How does a binder hold on to a surface where greasy side chains sit among charged ones? The site on this PilZ domain-containing protein from Leptospira is built largely from strands, with methionine, valine and isoleucine close to acidic and basic residues. Covering the nonpolar groups is favorable, but taking water away from their polar neighbors has a cost.

The binder is a nanobody, and each candidate is made from and compared with the best design so far, called the reference. All structures and binding outcomes here are computed predictions, not measurements.

The target sequence: MMNSEKKILRSIYYPRKFYIELMDPTGVFIGTPSQLIDNRIKLSVDRKLSSVEGDTIHGGIYGVKSRESCTFVGRIVSRSDAFGHSRLLDHSCVLELETEEFLPPGIRMVEESF

The starting nanobody: QVQLQESGGGLVQPGGSLRLSCAASGFTFGALFMYWVRQAPEKGLEWVSTISHDGDYTYYADSVKGRFTVSRDNAKNTLYLQMNSLKPEDAAQYYCAKRGLDEDGNPHEYRGQGTQVTVSS

Co-folded model of the target and the binder:
Amino acid sequence: MMNSEKKILRSIYYPRKFYIELMDPTGVFIGTPSQLIDNRIKLSVDRKLSSVEGDTIHGGIYGVKSRESCTFVGRIVSRSDAFGHSRLLDHSCVLELETEEFLPPGIRMVEESF
Amino acid sequence: QVQLQESGGGLVQPGGSLRLSCAASGFTFGALFMYWVRQAPEKGLEWVSTISHDGDYTYYADSVKGRFTVSRDNAKNTLYLQMNSLKPEDAAQYYCAKRGLDEDGNPHEYRGQGTQVTVSS
Repeated sequence: MMNSEKKILRSIYYPRKFYIELMDPTGVFIGTPSQLIDNRIKLSVDRKLSSVEGDTIHGGIYGVKSRESCTFVGRIVSRSDAFGHSRLLDHSCVLELETEEFLPPGIRMVEESF
Repeated sequence: QVQLQESGGGLVQPGGSLRLSCAASGFTFGALFMYWVRQAPEKGLEWVSTISHDGDYTYYADSVKGRFTVSRDNAKNTLYLQMNSLKPEDAAQYYCAKRGLDEDGNPHEYRGQGTQVTVSS
């Protein structure tokens, strides 16, 4: 039972059109995008990273089932740990990034409502 | 399928040098960040170094800064780690790695079989 529910939830978070890799001085992190538009990226990250608002971050956007890819340099515009310090899904946070260049037209994703 | 194969390990004296290589296939190597991790006997994995897709940005663990240099040759699908001034505490199995998603869409780390570095004391 639990494994089925967790697998469904994980699939919902990661079977999107794109996924993101981020790099900072402490490692490489996987991000699940909710918005990819113009020069803005909104994503949740699978692990705690050391980068904070104002920091430069490097990344790539990759197709889950395609060969589409785009690398970027961006700045962290906001970082929020969900529910502050008490209710974040294990070691994850939400980032908004401003990229140095506009994303290619084919790499576009509008965040879901709610 | 992702394939990573490390080579270049061996036995060296303290202060010596080794150059590790990692041959990659089954993915678009030049589009991805790559990294090195290591594992000493009965210890956990320790992150060593990360390099950006184009090689322009590199990061190192404090324990190896100034001694190790990560690089890549995207035309050859190969990642390198130049290790200088080796210390006994550098002895470990070294793995090249990438992150990505598994078949179910979950975060996953891909590693090769590793190559052993032994530093005589």

Numbering runs sequentially along each chain, with no antibody scheme. Residues belong to the binder unless marked as the target's.

Will the target be bound less tightly after R99L and P107Y? Yes, less tightly, according to the prediction. In the reference, these CDR3 residues both touch target I30 and D46, with R99 forming a salt bridge to the aspartate. The candidate has no reliably modelled pose, so neither substitution can be singled out.

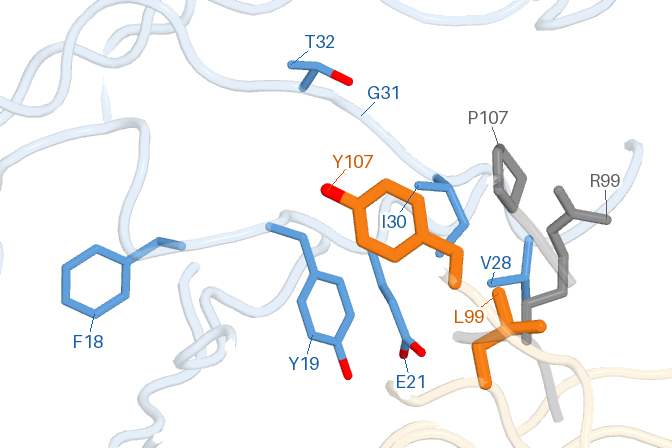
R99L and P107Y near target Y19, V28 and I30, with old side chains in gray, new ones in orange and target residues in blue. Throughout, dashed lines are the polar contacts of just the one model drawn; a bond that most other predictions lack is treated as absent in the text.

What does P107W alone do to binding? It is predicted to impair it. The proline rests against target Y14, I30 and D46. Tryptophan may be too bulky here, or the loop may need proline's rigidity, but the candidate's placement is too uncertain to tell.

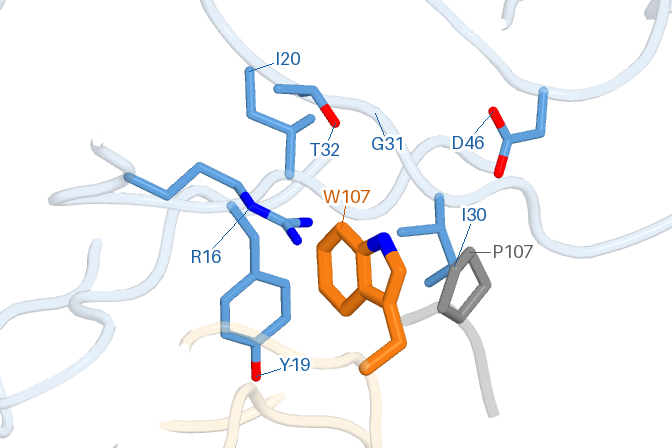
P107W with target R16, Y19, I30 and D46.

Would F33N with L101I be a gain or a loss for binding? A predicted loss. F33 in CDR1 lies across target E21, M23, V28, H58 and G59, while L101 in CDR3 meets target Y19 and V64. No dependable pose emerges, though trading a broad ring for a small amide plausibly sacrifices nonpolar contact.

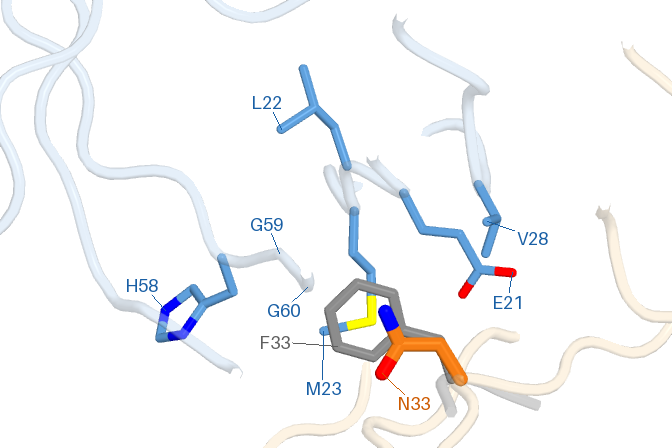
F33N among target E21, M23, V28 and H58.

Does the candidate with F33W and Y59V lose or gain affinity? It is expected to lose affinity. The ring at 33 grows, while CDR2 gives up the tyrosine that covers target M23, D24 and P25. Either could hurt, and there is no trustworthy structure to separate them.

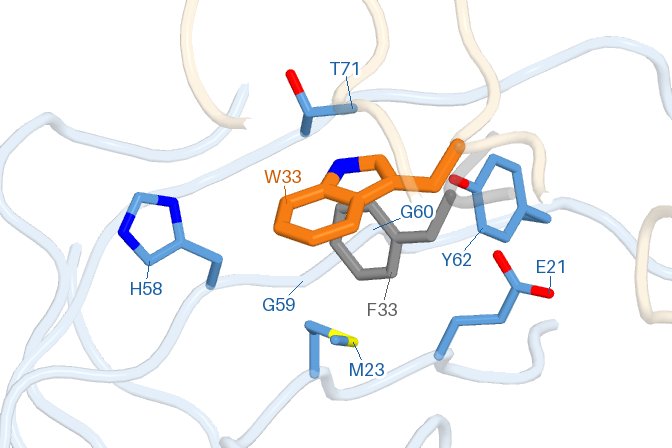
F33W beside target E21, M23, H58 and Y62.

Is Y57V bad news for binding? No, it is very good news, with a large predicted gain. The CDR2 tyrosine touches target H58, whereas valine keeps that contact and also reaches target M23. A compact, branched hydrocarbon appears to fit better beside the methionine. Y57V is carried into the new reference.

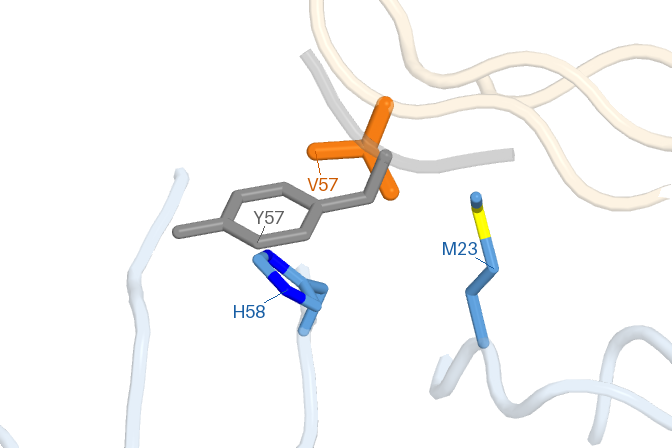
Y57V with target M23 and H58.

Should Y35Q with L101I be considered a downgrade? No, it is computed to be a lateral move. Glutamine keeps the tyrosine's contact with target V28 and adds a hydrogen bond to its backbone, and framework W47 gains contact with target T26. Isoleucine meets target Y19 and V64 just as leucine does. The added contacts bring no clear benefit, and the reference stays.

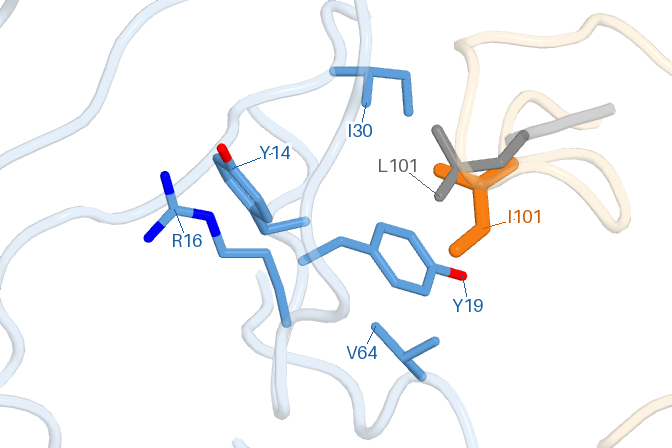
L101I near target Y19, I30 and V64.

Will the target be bound less tightly after Y35E and I51V? No, more tightly in the prediction, and both are kept. E35 in CDR1 preserves the contact with target V28 and adds a hydrogen bond to its backbone, while W47 settles against target T26 and G27. Position 51 only grazes target M23 with either side chain. Glutamine also bonds to that backbone without a gain, so the bond alone seems insufficient to explain the result.

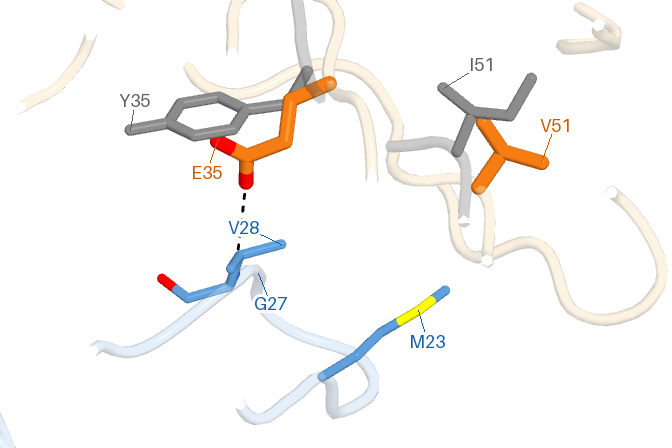
Y35E and I51V with target M23, G27 and V28.

What does R99L do to binding by itself? It severely impairs predicted binding. Arginine lies against target V28 and I30, hydrogen bonds to the valine's backbone and pairs with target D46. Leucine touches target V28, F29 and I30 but makes neither polar interaction. F33 also loses target L22, and P107 loses target D46. Arginine's charged tip seems valuable even with the positive target R47 nearby.

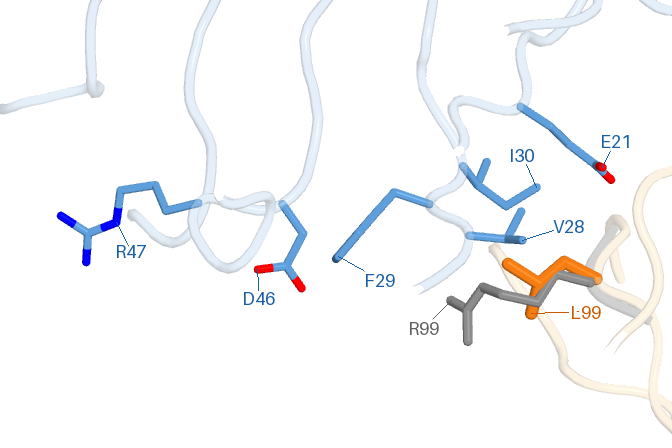
R99L among target V28, F29, I30, D46 and R47.

Would the smaller, polar R99T be a gain or a loss? A large predicted loss. Of arginine's partners, threonine retains only target I30, and P107 again parts from target D46. A new contact between N106 and target S11 does not compensate. A short hydroxyl side chain apparently cannot replace arginine's reach and charge.

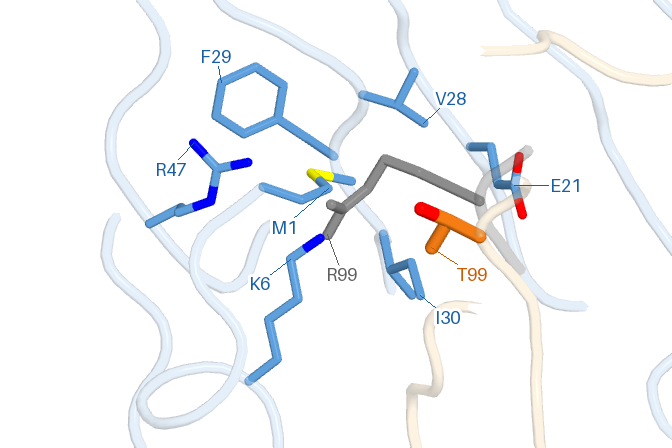
R99T near target V28, F29, I30 and R47.

Does pairing G105W with P107D lose or gain affinity? It loses a great deal of computed affinity. In the reference, G105 skims target R16, and P107 sits against target I30 and D46. The candidate cannot be placed with confidence. Aspartate might repel target D46, and replacing glycine might distort CDR3.

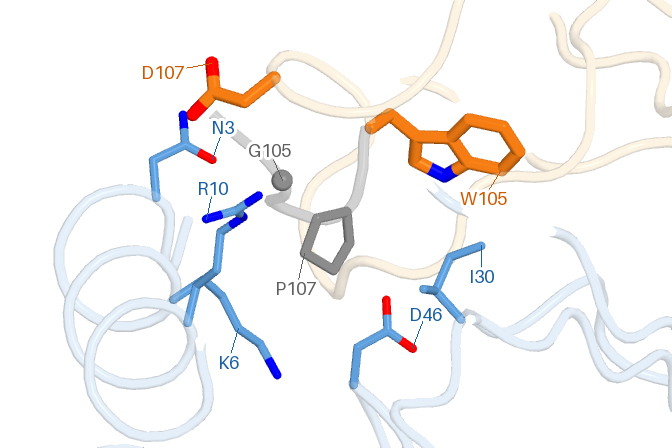
G105W and P107D laid onto the reference pose, with target K6, R10, I30 and D46.

Are F33N and V57T together bad news? Yes, very bad news for predicted binding. Asparagine keeps the backbone hydrogen bond to target E21 and adds another through its side chain, but loses the ring's contacts with target L22, V28, H58 and G59. Threonine holds target M23 and lets go of target H58. The extra hydrogen bond probably cannot repay so much lost packing.

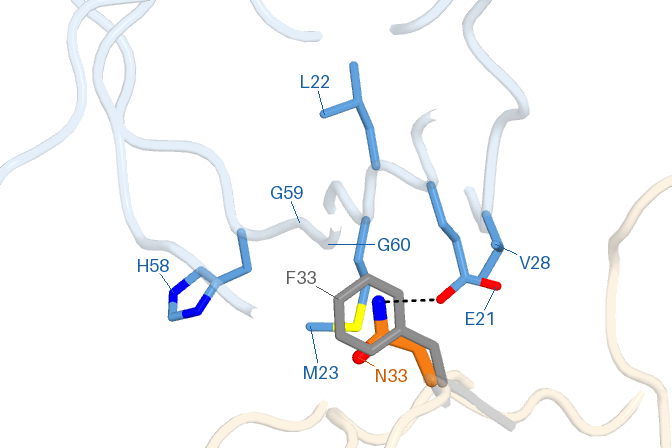
F33N with target E21, L22, M23, V28 and H58.

Is the conservative F33Y a downgrade? Yes, a predicted downgrade. Tyrosine gains a hydrogen bond to the backbone of target G59, but the backbone bond to target E21 disappears, along with contacts to target L22 and H58. Making room for the hydroxyl seems to shift the residue out of a better position.

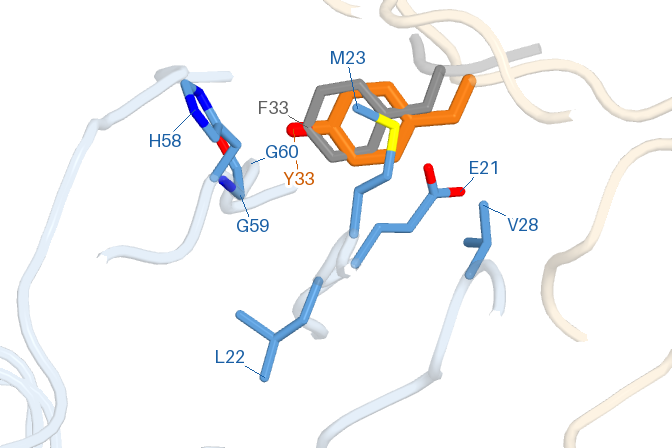
F33Y beside target E21, L22, H58 and G59.

Will the target be held less tightly after F33R and R99N? Yes, far less tightly, the prediction says. The pair puts a charge beside target M23 and V28 and removes the salt bridge to target D46. Both are plausible costs, though no reliable pose is available to confirm them.

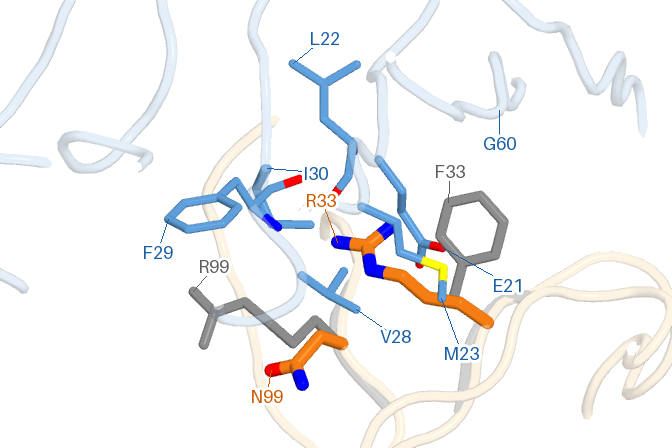
F33R and R99N laid onto the reference pose, with target E21, M23, V28 and I30.

What do F33M and N106D do to binding? They are predicted to impair it. Methionine preserves much of the ring's packing but loses target H58 and the backbone bond to target E21. In CDR3, position 106 trades contacts with target K6 and K7 for a salt bridge to target R10. The separate effects remain unresolved.

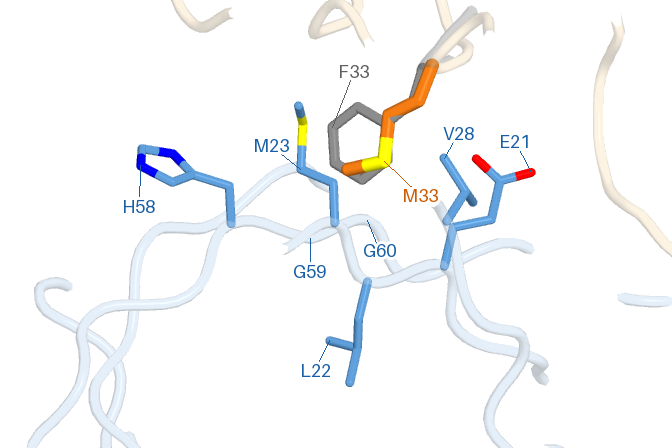
F33M among target E21, L22, M23, V28 and H58.

Would L32H with D56S be a gain or a loss? A large predicted gain, and both enter the reference. Leucine in CDR1 touches target Y62; histidine keeps that contact while also resting against target E21 and hydrogen bonding to it. K98 in CDR3 now forms a salt bridge with that glutamate and a hydrogen bond to target Y19. This polar network is a likely explanation, although D56S could contribute indirectly despite having no stable target contact before or after.

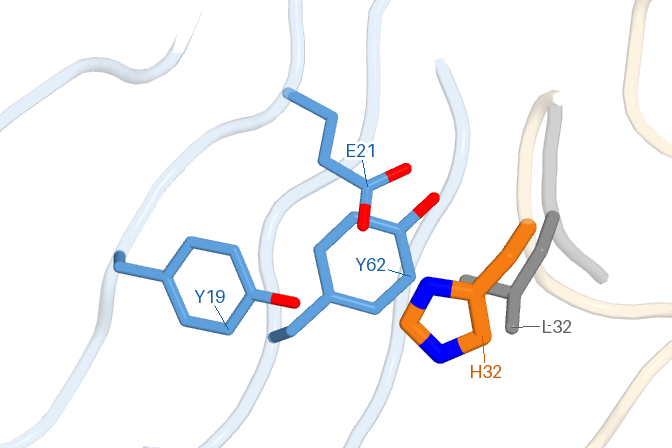
L32H with target Y19, E21 and Y62.

Does the candidate with Y59F and G100S lose or gain affinity? Neither, as modelled. Phenylalanine covers target M23, D24 and P25 as tyrosine does, suggesting that the hydroxyl is dispensable. Where G100 only brushes target Y19 and I30, serine hydrogen bonds to the tyrosine, but K98 loses its own bond to it. Neither substitution is kept.

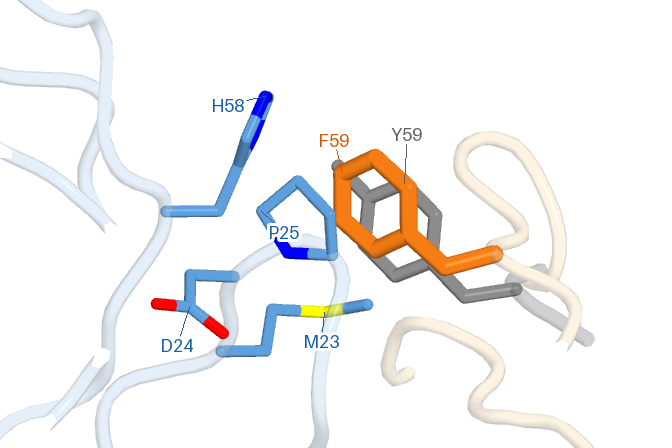
Y59F beside target M23, D24 and P25.

Is F33P with S52N bad news for binding? No, the prediction is neither good nor bad, and the reference stands. Proline touches target E21 and V28, giving up the ring's other contacts and the backbone bond. Position 52 stays against target M23, while H53 loses its hydrogen bond to target T71. The contacts do not explain this tolerance, but the ring is evidently not essential in every setting.

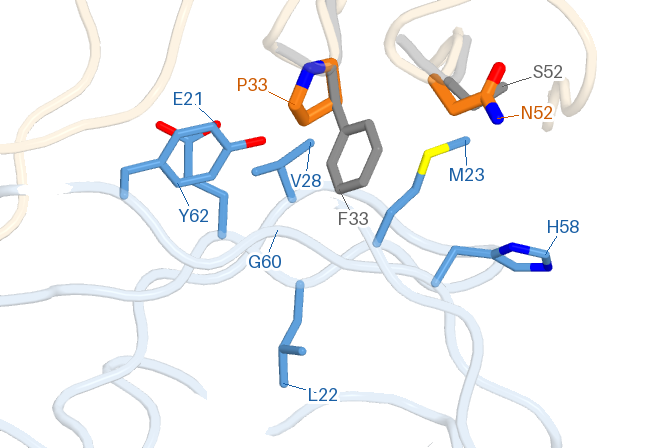
F33P and S52N near target E21, M23, V28 and H58.

Should A31S count as a downgrade? No, it is essentially a lateral move in the prediction and is not kept. This CDR1 position hydrogen bonds to target Y62 through its backbone, which serine can do as well as alanine. V57 loses touch with target M23 at no apparent cost.

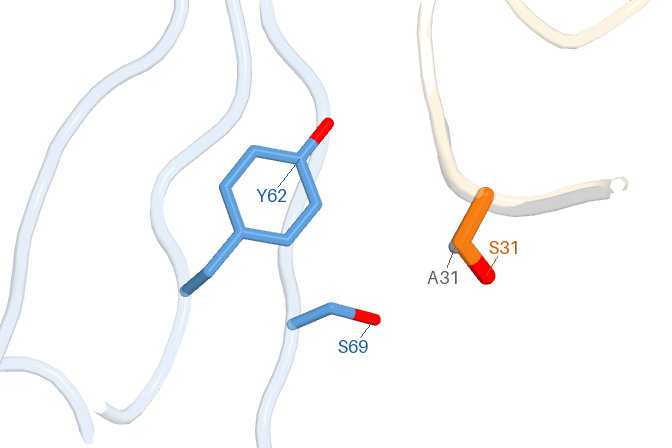
A31S with target Y62 and S69.

Will the target be bound less tightly after T58W? No, about equally tightly, as computed. The CDR2 threonine scarcely reaches target M23, and tryptophan makes no lasting target contact, so its bulk probably points away from the interface. The reference is unchanged.

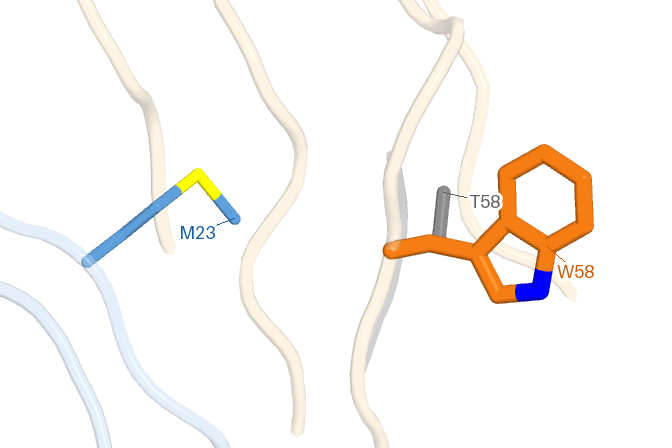
T58W with target M23.

The best design overall carries L32H, Y35E, I51V, D56S and Y57V. It has a confidently modelled interface and is predicted to bind far better than the start.

Its sequence: QVQLQESGGGLVQPGGSLRLSCAASGFTFGAHFMEWVRQAPEKGLEWVSTVSHDGSVTYYADSVKGRFTVSRDNAKNTLYLQMNSLKPEDAAQYYCAKRGLDEDGNPHEYRGQGTQVTVSS

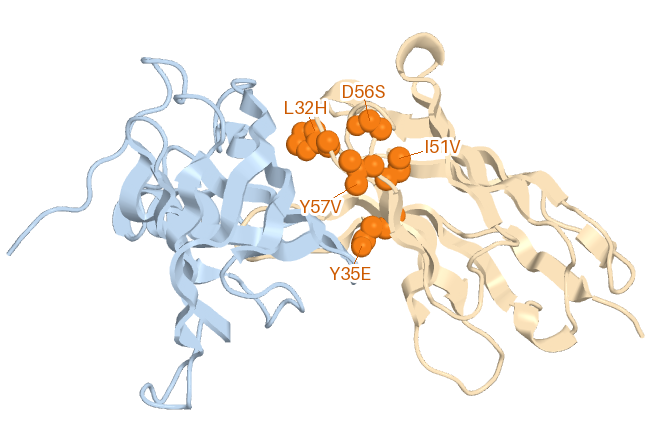
The whole final complex, with the target in pale blue, the binder in pale orange and side chains that differ from the start as orange spheres.

What does this target want from a binder? Around target M23 and H58, the predictions favor close nonpolar packing, with a compact valine at 57 and an aromatic ring at 59. Phenylalanine is the best supported choice at 33, matched only by proline alongside S52N in a design already carrying H32.

The polar groups appear to want specific partners. The predictions strongly favor arginine at 99, which reaches target D46 and the backbone of target V28. They also favor the designs in which H32 and K98 engage target E21, and E35 meets target V28, although the substitutions at 32 and 35 each come with a companion.

They argue against shortening and neutralizing R99, putting a bulky or acidic residue at 107, or making position 33 larger or more polar, with the clearest evidence from R99L, R99T, P107W and F33Y. An added hydrogen bond or salt bridge is no guarantee of better predicted binding, so weigh each against the contacts lost along with it.